The target was the nitrite and sulphite reductase 4Fe-4S region from Bacillota.

Target sequence: MFKHLSPTPKTFIGYTISCTGKEFCNLAIVETKKKAKQVIEYLDSKIKLDTPIRIHFTGCPNSCGQKHIADISLQGALIKTDTSCDEAFTIWLGGTLNNTGKFAENLNLRVKSDSVHLVIEKIVLFFKNNKLENEVFNEFVSRIGIDEIKKNI

Starting nanobody, numbered sequentially along its chain: QVQLVESGGGLVQPGGSLRLSCAASGFTDYLLSMGWYRQAPGKQRELVARFREYIEPEYADSVKGRFTISGDNAKNTVYLQMNSLKPEDTAVYYCNADFYDGSRPLGTYSYWGQGTQVTVSS

In silico complex, binder last:
């Protein structure tokens, strides 16, 4: 009997997407491997869901089209002011792996990398508190709409 | 009751500067964001700038590079620094705050200030 070998299933599934060419790798502007671990561990510690959420991390602002297949995609960006240049992400929501789903949609916001886990937490809590029974994240994004999600974060 | 207290409007010459402030008080729900809208005579109210914690501020294209929004979360206050003012910036400026009531689905709602006049005259 393997009762002690049956841990709680993971809710948040994170992937980093690496550029495959040296020129694209030289253009990567946001660190992603440690960030992915930080974000996933933070969310796992804070939120329980009955459905998984896939989160992709890409460090290059010219990143490939892999963002369209994740529930939440983070694409590397910068926030520039007269006095600072901070690592950031743009956020894309509601992608799916199947050919009947929609591509992920852009929130059109830039979020500081140091705080991105807090913004993702807000998005996930909004989903948890407002989802229908058995509704998965990409269905929620399609039903509620990106503009409404943006108002609530 | 929620109150938004605006200050800092006035009369200024073209090229001048003003700093608006807006303090929110009297709320028990979560304060999501604060921002500034403006309305000139005969025109629709338009977004000028919006501040959300952790997120890059949003600006109307007509004010980018001249106006800067900032927040003091400890005081529930936002500021709008308006530089290089033009006659076209003449309007009533309204503070806006969005709140979230987590006890209701889609529980976002807004409050508005009374407005403060900004006049840029040559």
């Amino acid at each position: 009997m393997f009762k002690h070998l049956s841990p709680t299933p993971k809710t948040f599934i994170g992937y980093t997407i690496s550029c495959t060419g040296k020129e694209f790798c030289n253009l990567a502007i946001v660190e992603t491997k440690k960030k992915a671990k930080q974000v996933i561990e933070y969310l796992d510690s804070k939120i329980k869901l009955d459905t998984p959420i896939r989160i992709h991390f890409t460090g290059c602002p010219n990143s490939c089209g892999q963002k369209h297949i994740a529930d939440i995609s983070l694409q590397g960006a910068l926030i520039k002011t007269d006095t600072s240049c901070d690592e950031a992400f743009t956020i894309w929501l509601g992608g799916t792996l199947n050919n009947t789903g929609k591509f992920a949609e852009n929130l059109n916001l830039r979020v500081k990398s140091d705080s991105v886990h807090l913004v993702i937490e807000k998005i996930v809590l909004f989903f948890k508190n407002n989802k229908l029974e058995n509704e998965v994240f990409n269905e929620f994004v399609s039903r509620i709409g990106i503009d409404e999600i943006k108002k609530n974060i | 009751q929620v109150q938004l207290v605006e200050s800092g409007g006035g009369l200024v010459q073209p090229g001048g500067s003003l700093r608006l402030s807006c303090a929110a008080s009297g709320f028990t729900d979560y304060l999501l964001s604060m921002g500034w809208y403006r309305q000139a005579p005969g025109k629709q109210r338009e977004l000028v700038a919006r501040f959300r914690e952790y997120i890059e501020p949003e600006y109307a294209d007509s004010v980018k590079g001249r106006f800067t929004i900032s927040g003091d979360n400890a005081k529930n206050t936002v500021y709008l620094q308006m530089n290089s003012l033009k006659p076209e910036d003449t309007a009533v400026y309204y503070c806006n705050a969005d709140f979230y009531d987590g006890s209701r689905p889609l529980g976002t709602y807004s409050y508005w200030g009374q407005g403060t006049q900004v006049t840029v005259s040559s």

All structures and binding effects described here are model predictions, not experimental findings.

## Mutant 1: Y54K

Adding Y54K to the starting binder was predicted to make binding far weaker. In CDR2, Y54 had rested against the target's helical residues S115 and L118 and formed a backbone hydrogen bond with target K112. With lysine, the binder could not be placed reliably, suggesting that a flexible, charged chain was a poor substitute for the ring.

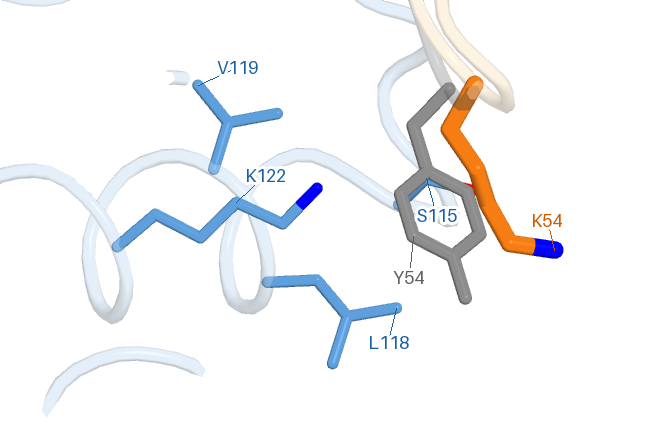
Y54K, with the old side chain in gray, the new one in orange, and target S115, L118, V119 and K122 in blue. Only one of the repeated predictions is pictured each time, with dashes for its possible hydrogen bonds; the description keeps to bonds found in a majority of the models.

## Mutant 2: L32N

The computed verdict on L32N, in CDR1, was that it mattered little. Leucine had packed against target N152 and I153, whereas asparagine only grazed target K122, K151 and I153. Binder I55 gained contact with target V111, perhaps offsetting the loss. The starting design remained the current lead.

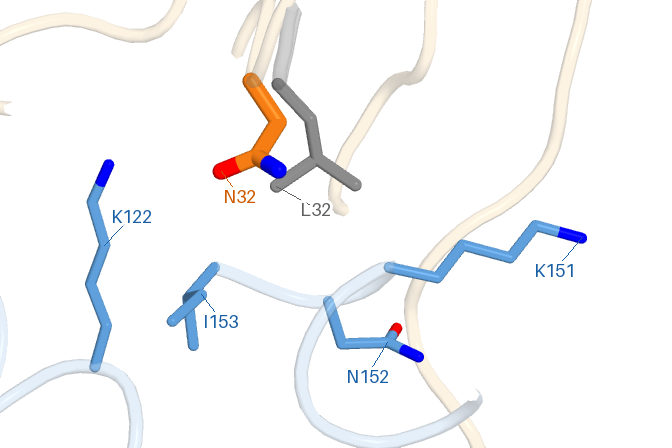
L32N beside target K122, K151, N152 and I153.

## Mutant 3: L32W

Our model suggested that L32W severely hindered recognition of the target. Leucine's packing against target N152 and I153 gave way to an uncertain binding arrangement. Since the small, polar asparagine had been tolerated, tryptophan's bulk was the likely problem.

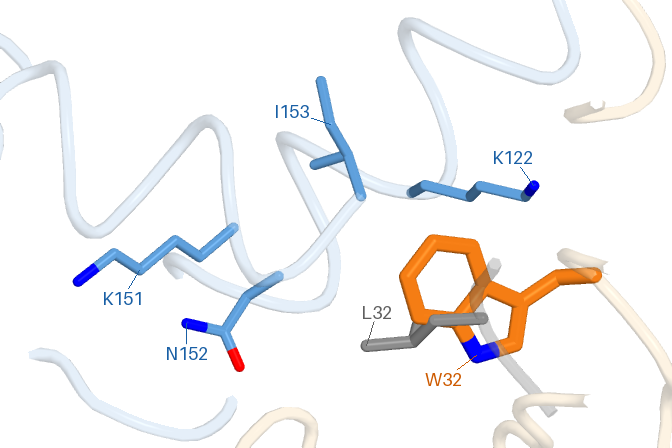
L32W beside target K122, K151, N152 and I153.

## Mutant 4: Y30Q

What Y30Q did to predicted binding was strengthen it. Both tyrosine and glutamine at this CDR1 position merely brushed target K122, so the local contacts did not explain the gain. The effect may have been indirect, as binder I55 picked up hydrophobic packing with target V111 and I153. This mutant became the current lead.

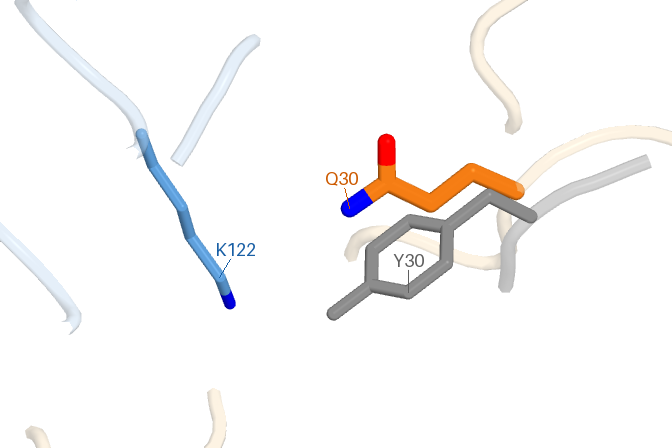
Y30Q near target K122.

## Mutant 5: R52Y

R52Y left the nanobody a far weaker predicted binder than the current lead. R52, in CDR2, had lain against target I153, but the mutant yielded no dependable complex. A rigid ring may not have fitted where arginine's flexible chain did.

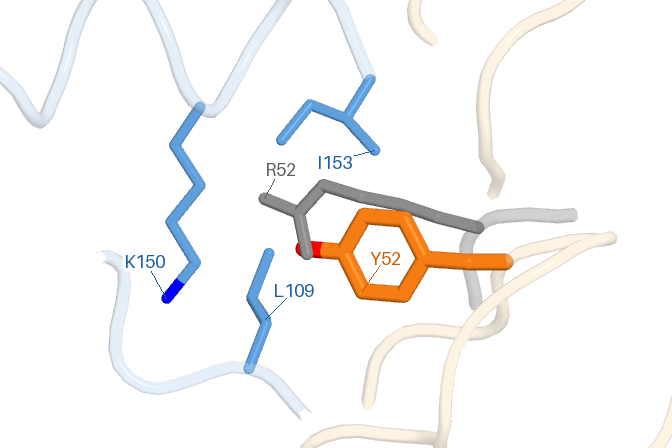
R52Y with target L109, K150 and I153.

## Mutant 6: R52L

Next came R52L, whose consequence was much worse modelled binding. Although leucine might seem a natural partner for target I153, which arginine had touched, no convincing pose emerged. Together with the tyrosine result, this suggested a need for arginine's reach or polar tip.

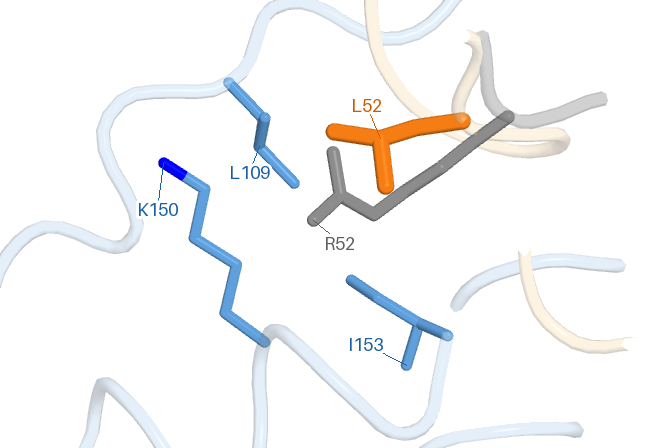
R52L laid onto the earlier design's pose, with target L109, K150 and I153.

## Mutant 7: Y54I

Adding Y54I to the current lead was expected to weaken binding greatly. Tyrosine had covered target S115 and L118, while isoleucine left the binder's placement in doubt. Both a charged and a branched hydrophobic replacement had now fared badly, pointing to a preference for the broad aromatic side chain.

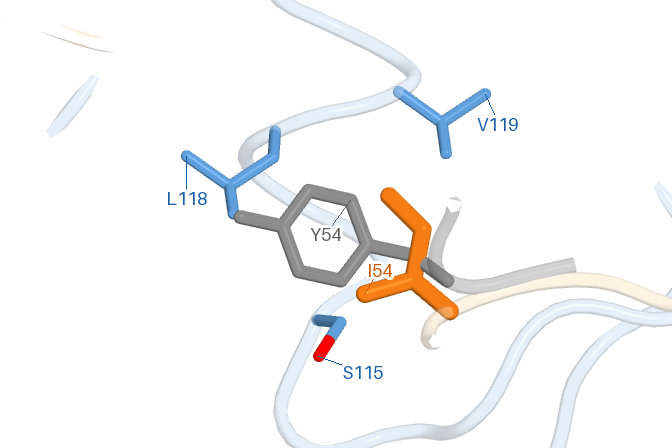
Y54I with target S115, L118 and V119.

## Mutant 8: L106M

For L106M, in CDR3, the predicted verdict was essentially no change. Methionine kept leucine's packing against target F126 and its backbone hydrogen bond to target N130, and also lay against target N130, I144 and E148. The wider reach brought no clear benefit, possibly because ordering a flexible chain has a cost. The current lead kept leucine.

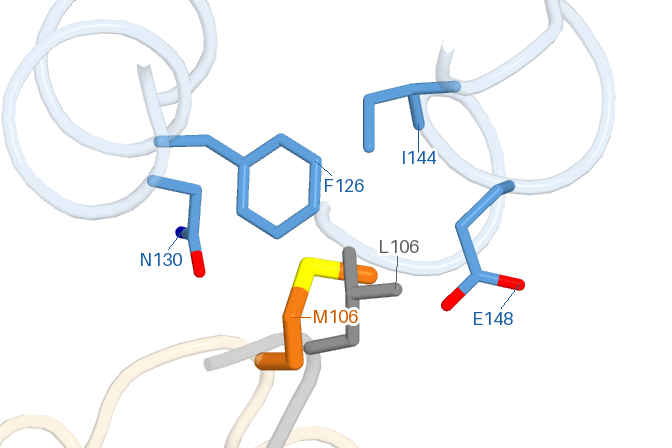
L106M among target F126, N130, I144 and E148.

## Mutant 9: E56Y

Our model suggested that E56Y, in CDR2, greatly enhanced recognition of the target. Glutamate had contacted target I79 and R110, forming both a salt bridge and a backbone hydrogen bond with the latter. Tyrosine gave up the salt bridge but kept the rest, extended its packing to target A88, V111 and K112, and hydrogen-bonded to target D86.

The ring probably filled the space between the target's strand and loop residues, while its hydroxyl suited an aspartate that glutamate would tend to repel. Although binder I55 lost contact with target I153, E56Y joined Y30Q in the current lead.

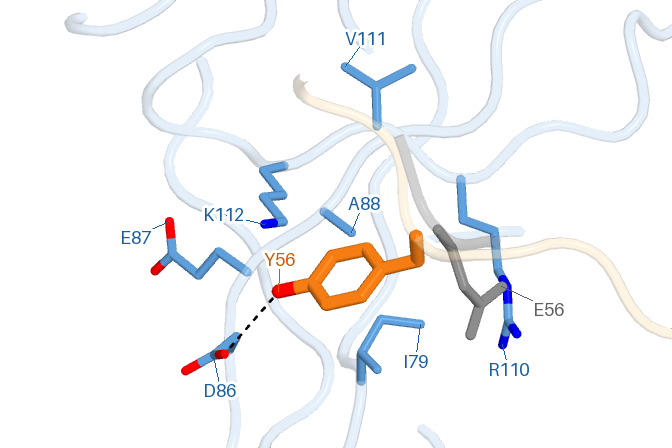
E56Y among target I79, D86, A88, R110, V111 and K112.

## Mutant 10: Y100W and T108S

What Y100W and T108S together did to computed binding was weaken it. In CDR3, Y100 had leaned on target N152, but tryptophan found no lasting contact. Serine preserved T108's hydrogen bond to target N152 but lost its packing against target K151, plausibly for want of the methyl group. Binder R52 also parted from target I153. Neither mutation could be blamed alone, and neither was kept.

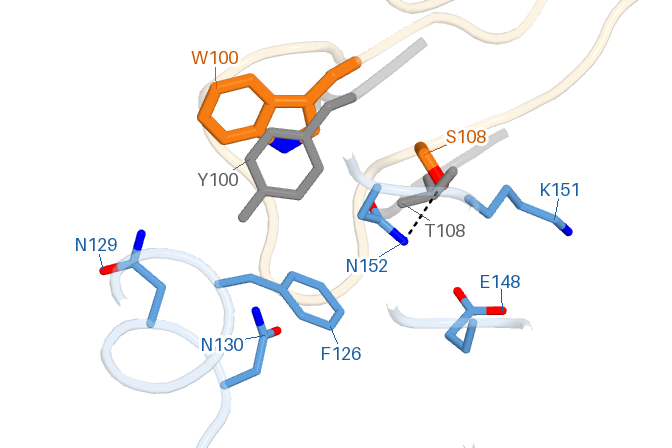
Y100W and T108S with target F126, N129, N130, E148, K151 and N152.

## Mutant 11: Y56L and P57L

Y56L and P57L, both in CDR2, left the nanobody a much weaker binder in the prediction. Y56 had spanned the patch around target I79, D86 and R110, while P57 had only skimmed target R110. The double mutant had no reliable pose. Losing the ring, losing proline's restraint on the loop, or both could have been responsible.

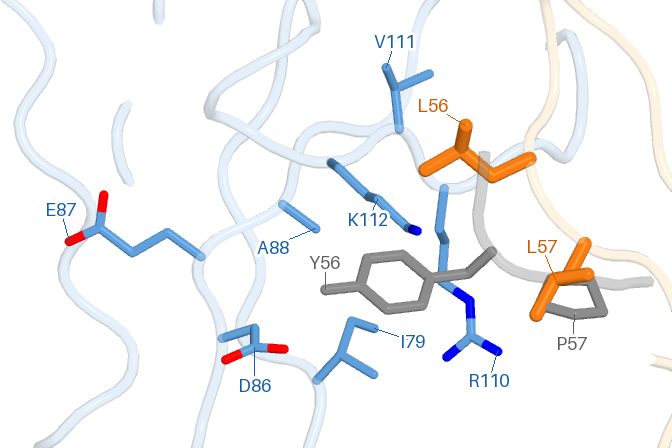
Y56L and P57L laid onto the earlier design's pose, with target I79, D86, A88 and R110.

## Mutant 12: Y56E and L106P

For Y56E combined with L106P, the consequence was a steep fall in predicted binding. Restoring glutamate removed the hydrogen bond to target D86 and the packing against target A88, V111 and K112. Proline still touched target F126 and N130, but lost target I144 and the backbone hydrogen bond to N130, perhaps because it lacks an amide hydrogen and constrains the loop.

Elsewhere, binder R52 lost target I153, and binder T108 lost its hydrogen bond to target N152. The earlier E56Y result implicated the reversion, but proline's share remained unknown.

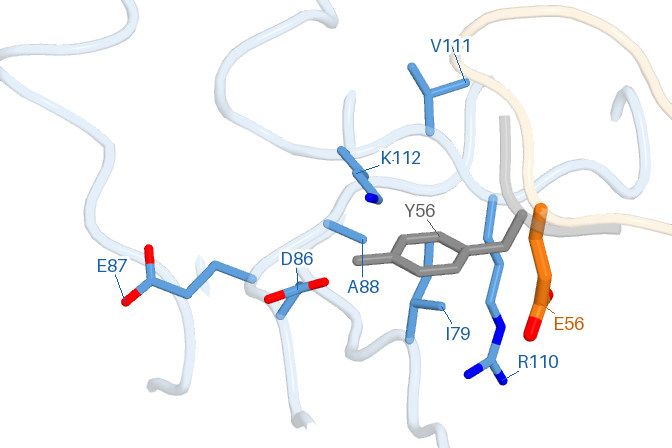
Y56E among target I79, D86, A88, R110, V111 and K112.

## Mutant 13: G107H and T108A

Adding G107H and T108A to CDR3 was predicted to make binding tighter. Glycine had made no persistent contact, whereas histidine reached target N129. Alanine retained threonine's packing against target K151, added packing against target N152, and hydrogen-bonded to that residue through its backbone instead of a side chain.

Binder D98 also met target K151, and binder L106 gained contact with target E148 and a backbone hydrogen bond to target N152. The loop seemed to have settled closer to the helices, though neither mutation could be credited alone. Both were carried into the current lead.

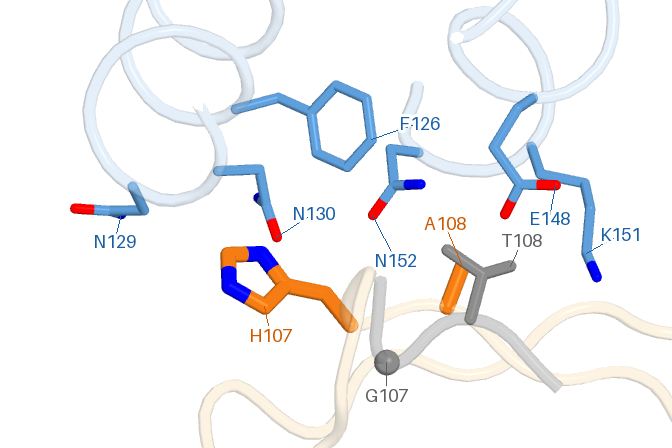
G107H and T108A with target F126, N129, N130, E148, K151 and N152.

## Mutant 14: Y56L

The computed verdict on Y56L alone was strongly detrimental. Leucine maintained contact with target I79, R110 and K112, along with the backbone hydrogen bond, but lost the packing against target A88 and the hydrogen bond to target D86. Binder H107 shifted from target N129 to F126 and N130, and binder Y54 gained target K122, without rescuing the mutant. Hydrophobicity alone apparently could not replace tyrosine's length and hydroxyl.

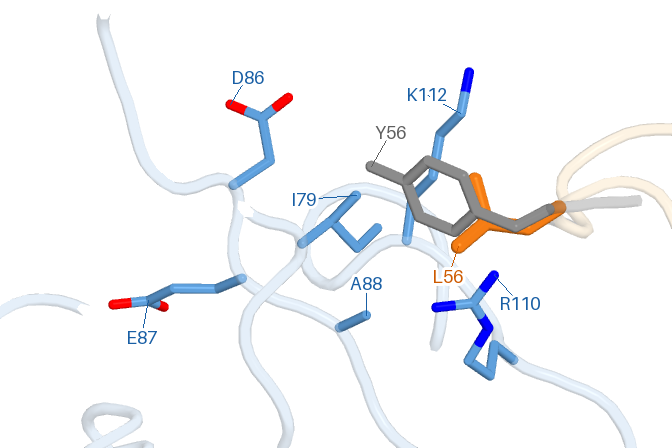
Y56L among target I79, D86, A88, R110 and K112.

## Mutant 15: L106R

Our model suggested that L106R hindered recognition of the target. Arginine kept the contact with target F126 and the backbone hydrogen bond to target N130, but lost packing against target N130 and E148. A side-chain hydrogen bond to target N152 replaced the backbone one.

Binder H107 lost target N129, while binder Y54, Y56 and R104 gained target K122, V111 and N129, respectively. Since methionine had been tolerated, this site probably preferred an uncharged, hydrophobic chain. The current lead was unchanged.

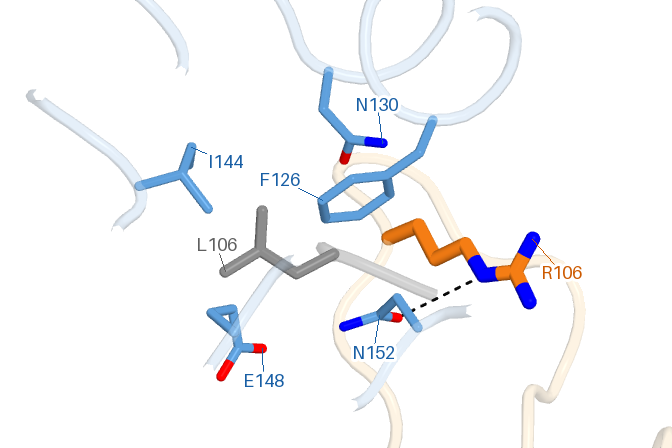
L106R among target F126, N130, I144, E148 and N152.

## The final design

The best design was mutant 13, carrying Y30Q, E56Y, G107H and T108A. It had a confidently modelled interface and was predicted to bind far better than the starting nanobody.

Final sequence: QVQLVESGGGLVQPGGSLRLSCAASGFTDQLLSMGWYRQAPGKQRELVARFREYIYPEYADSVKGRFTISGDNAKNTVYLQMNSLKPEDTAVYYCNADFYDGSRPLHAYSYWGQGTQVTVSS

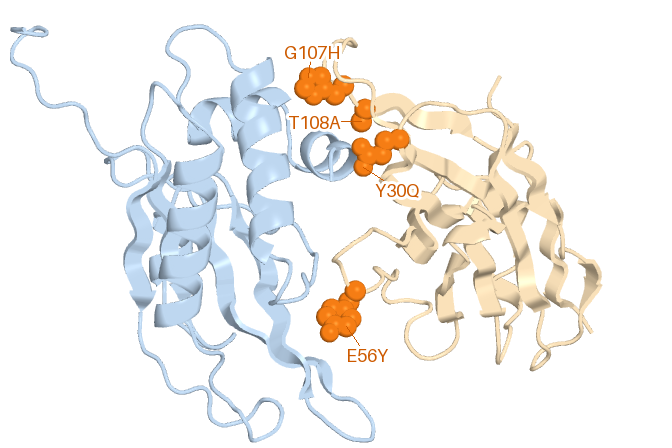
The whole final complex, with the target in pale blue, the binder in pale orange and the side chains that differ from the start as orange spheres.

## What the predictions favored

In CDR2, the predictions favored tyrosine at binder position 54, against the helix bearing target S115, L118 and V119, and at position 56, where it combined broad packing with a hydrogen bond to target D86. Both also paired their backbones with the target's R110 to K112 loop. Arginine was preferred at binder position 52. Binder I55 supplied hydrophobic packing and binder E58 a salt bridge to target K150, though neither was varied.

In CDR3, the model favored leucine or methionine at 106, against target F126, and the pairing of histidine at 107 with a small alanine at 108. In CDR1, it preferred glutamine to tyrosine at 30 and accepted a modestly sized leucine or asparagine at 32.

The predictions argued against tryptophan at binder position 32, tyrosine or leucine at 52, charged or aliphatic replacements for the tyrosines at 54 and 56, arginine at 106, and Y100W combined with T108S.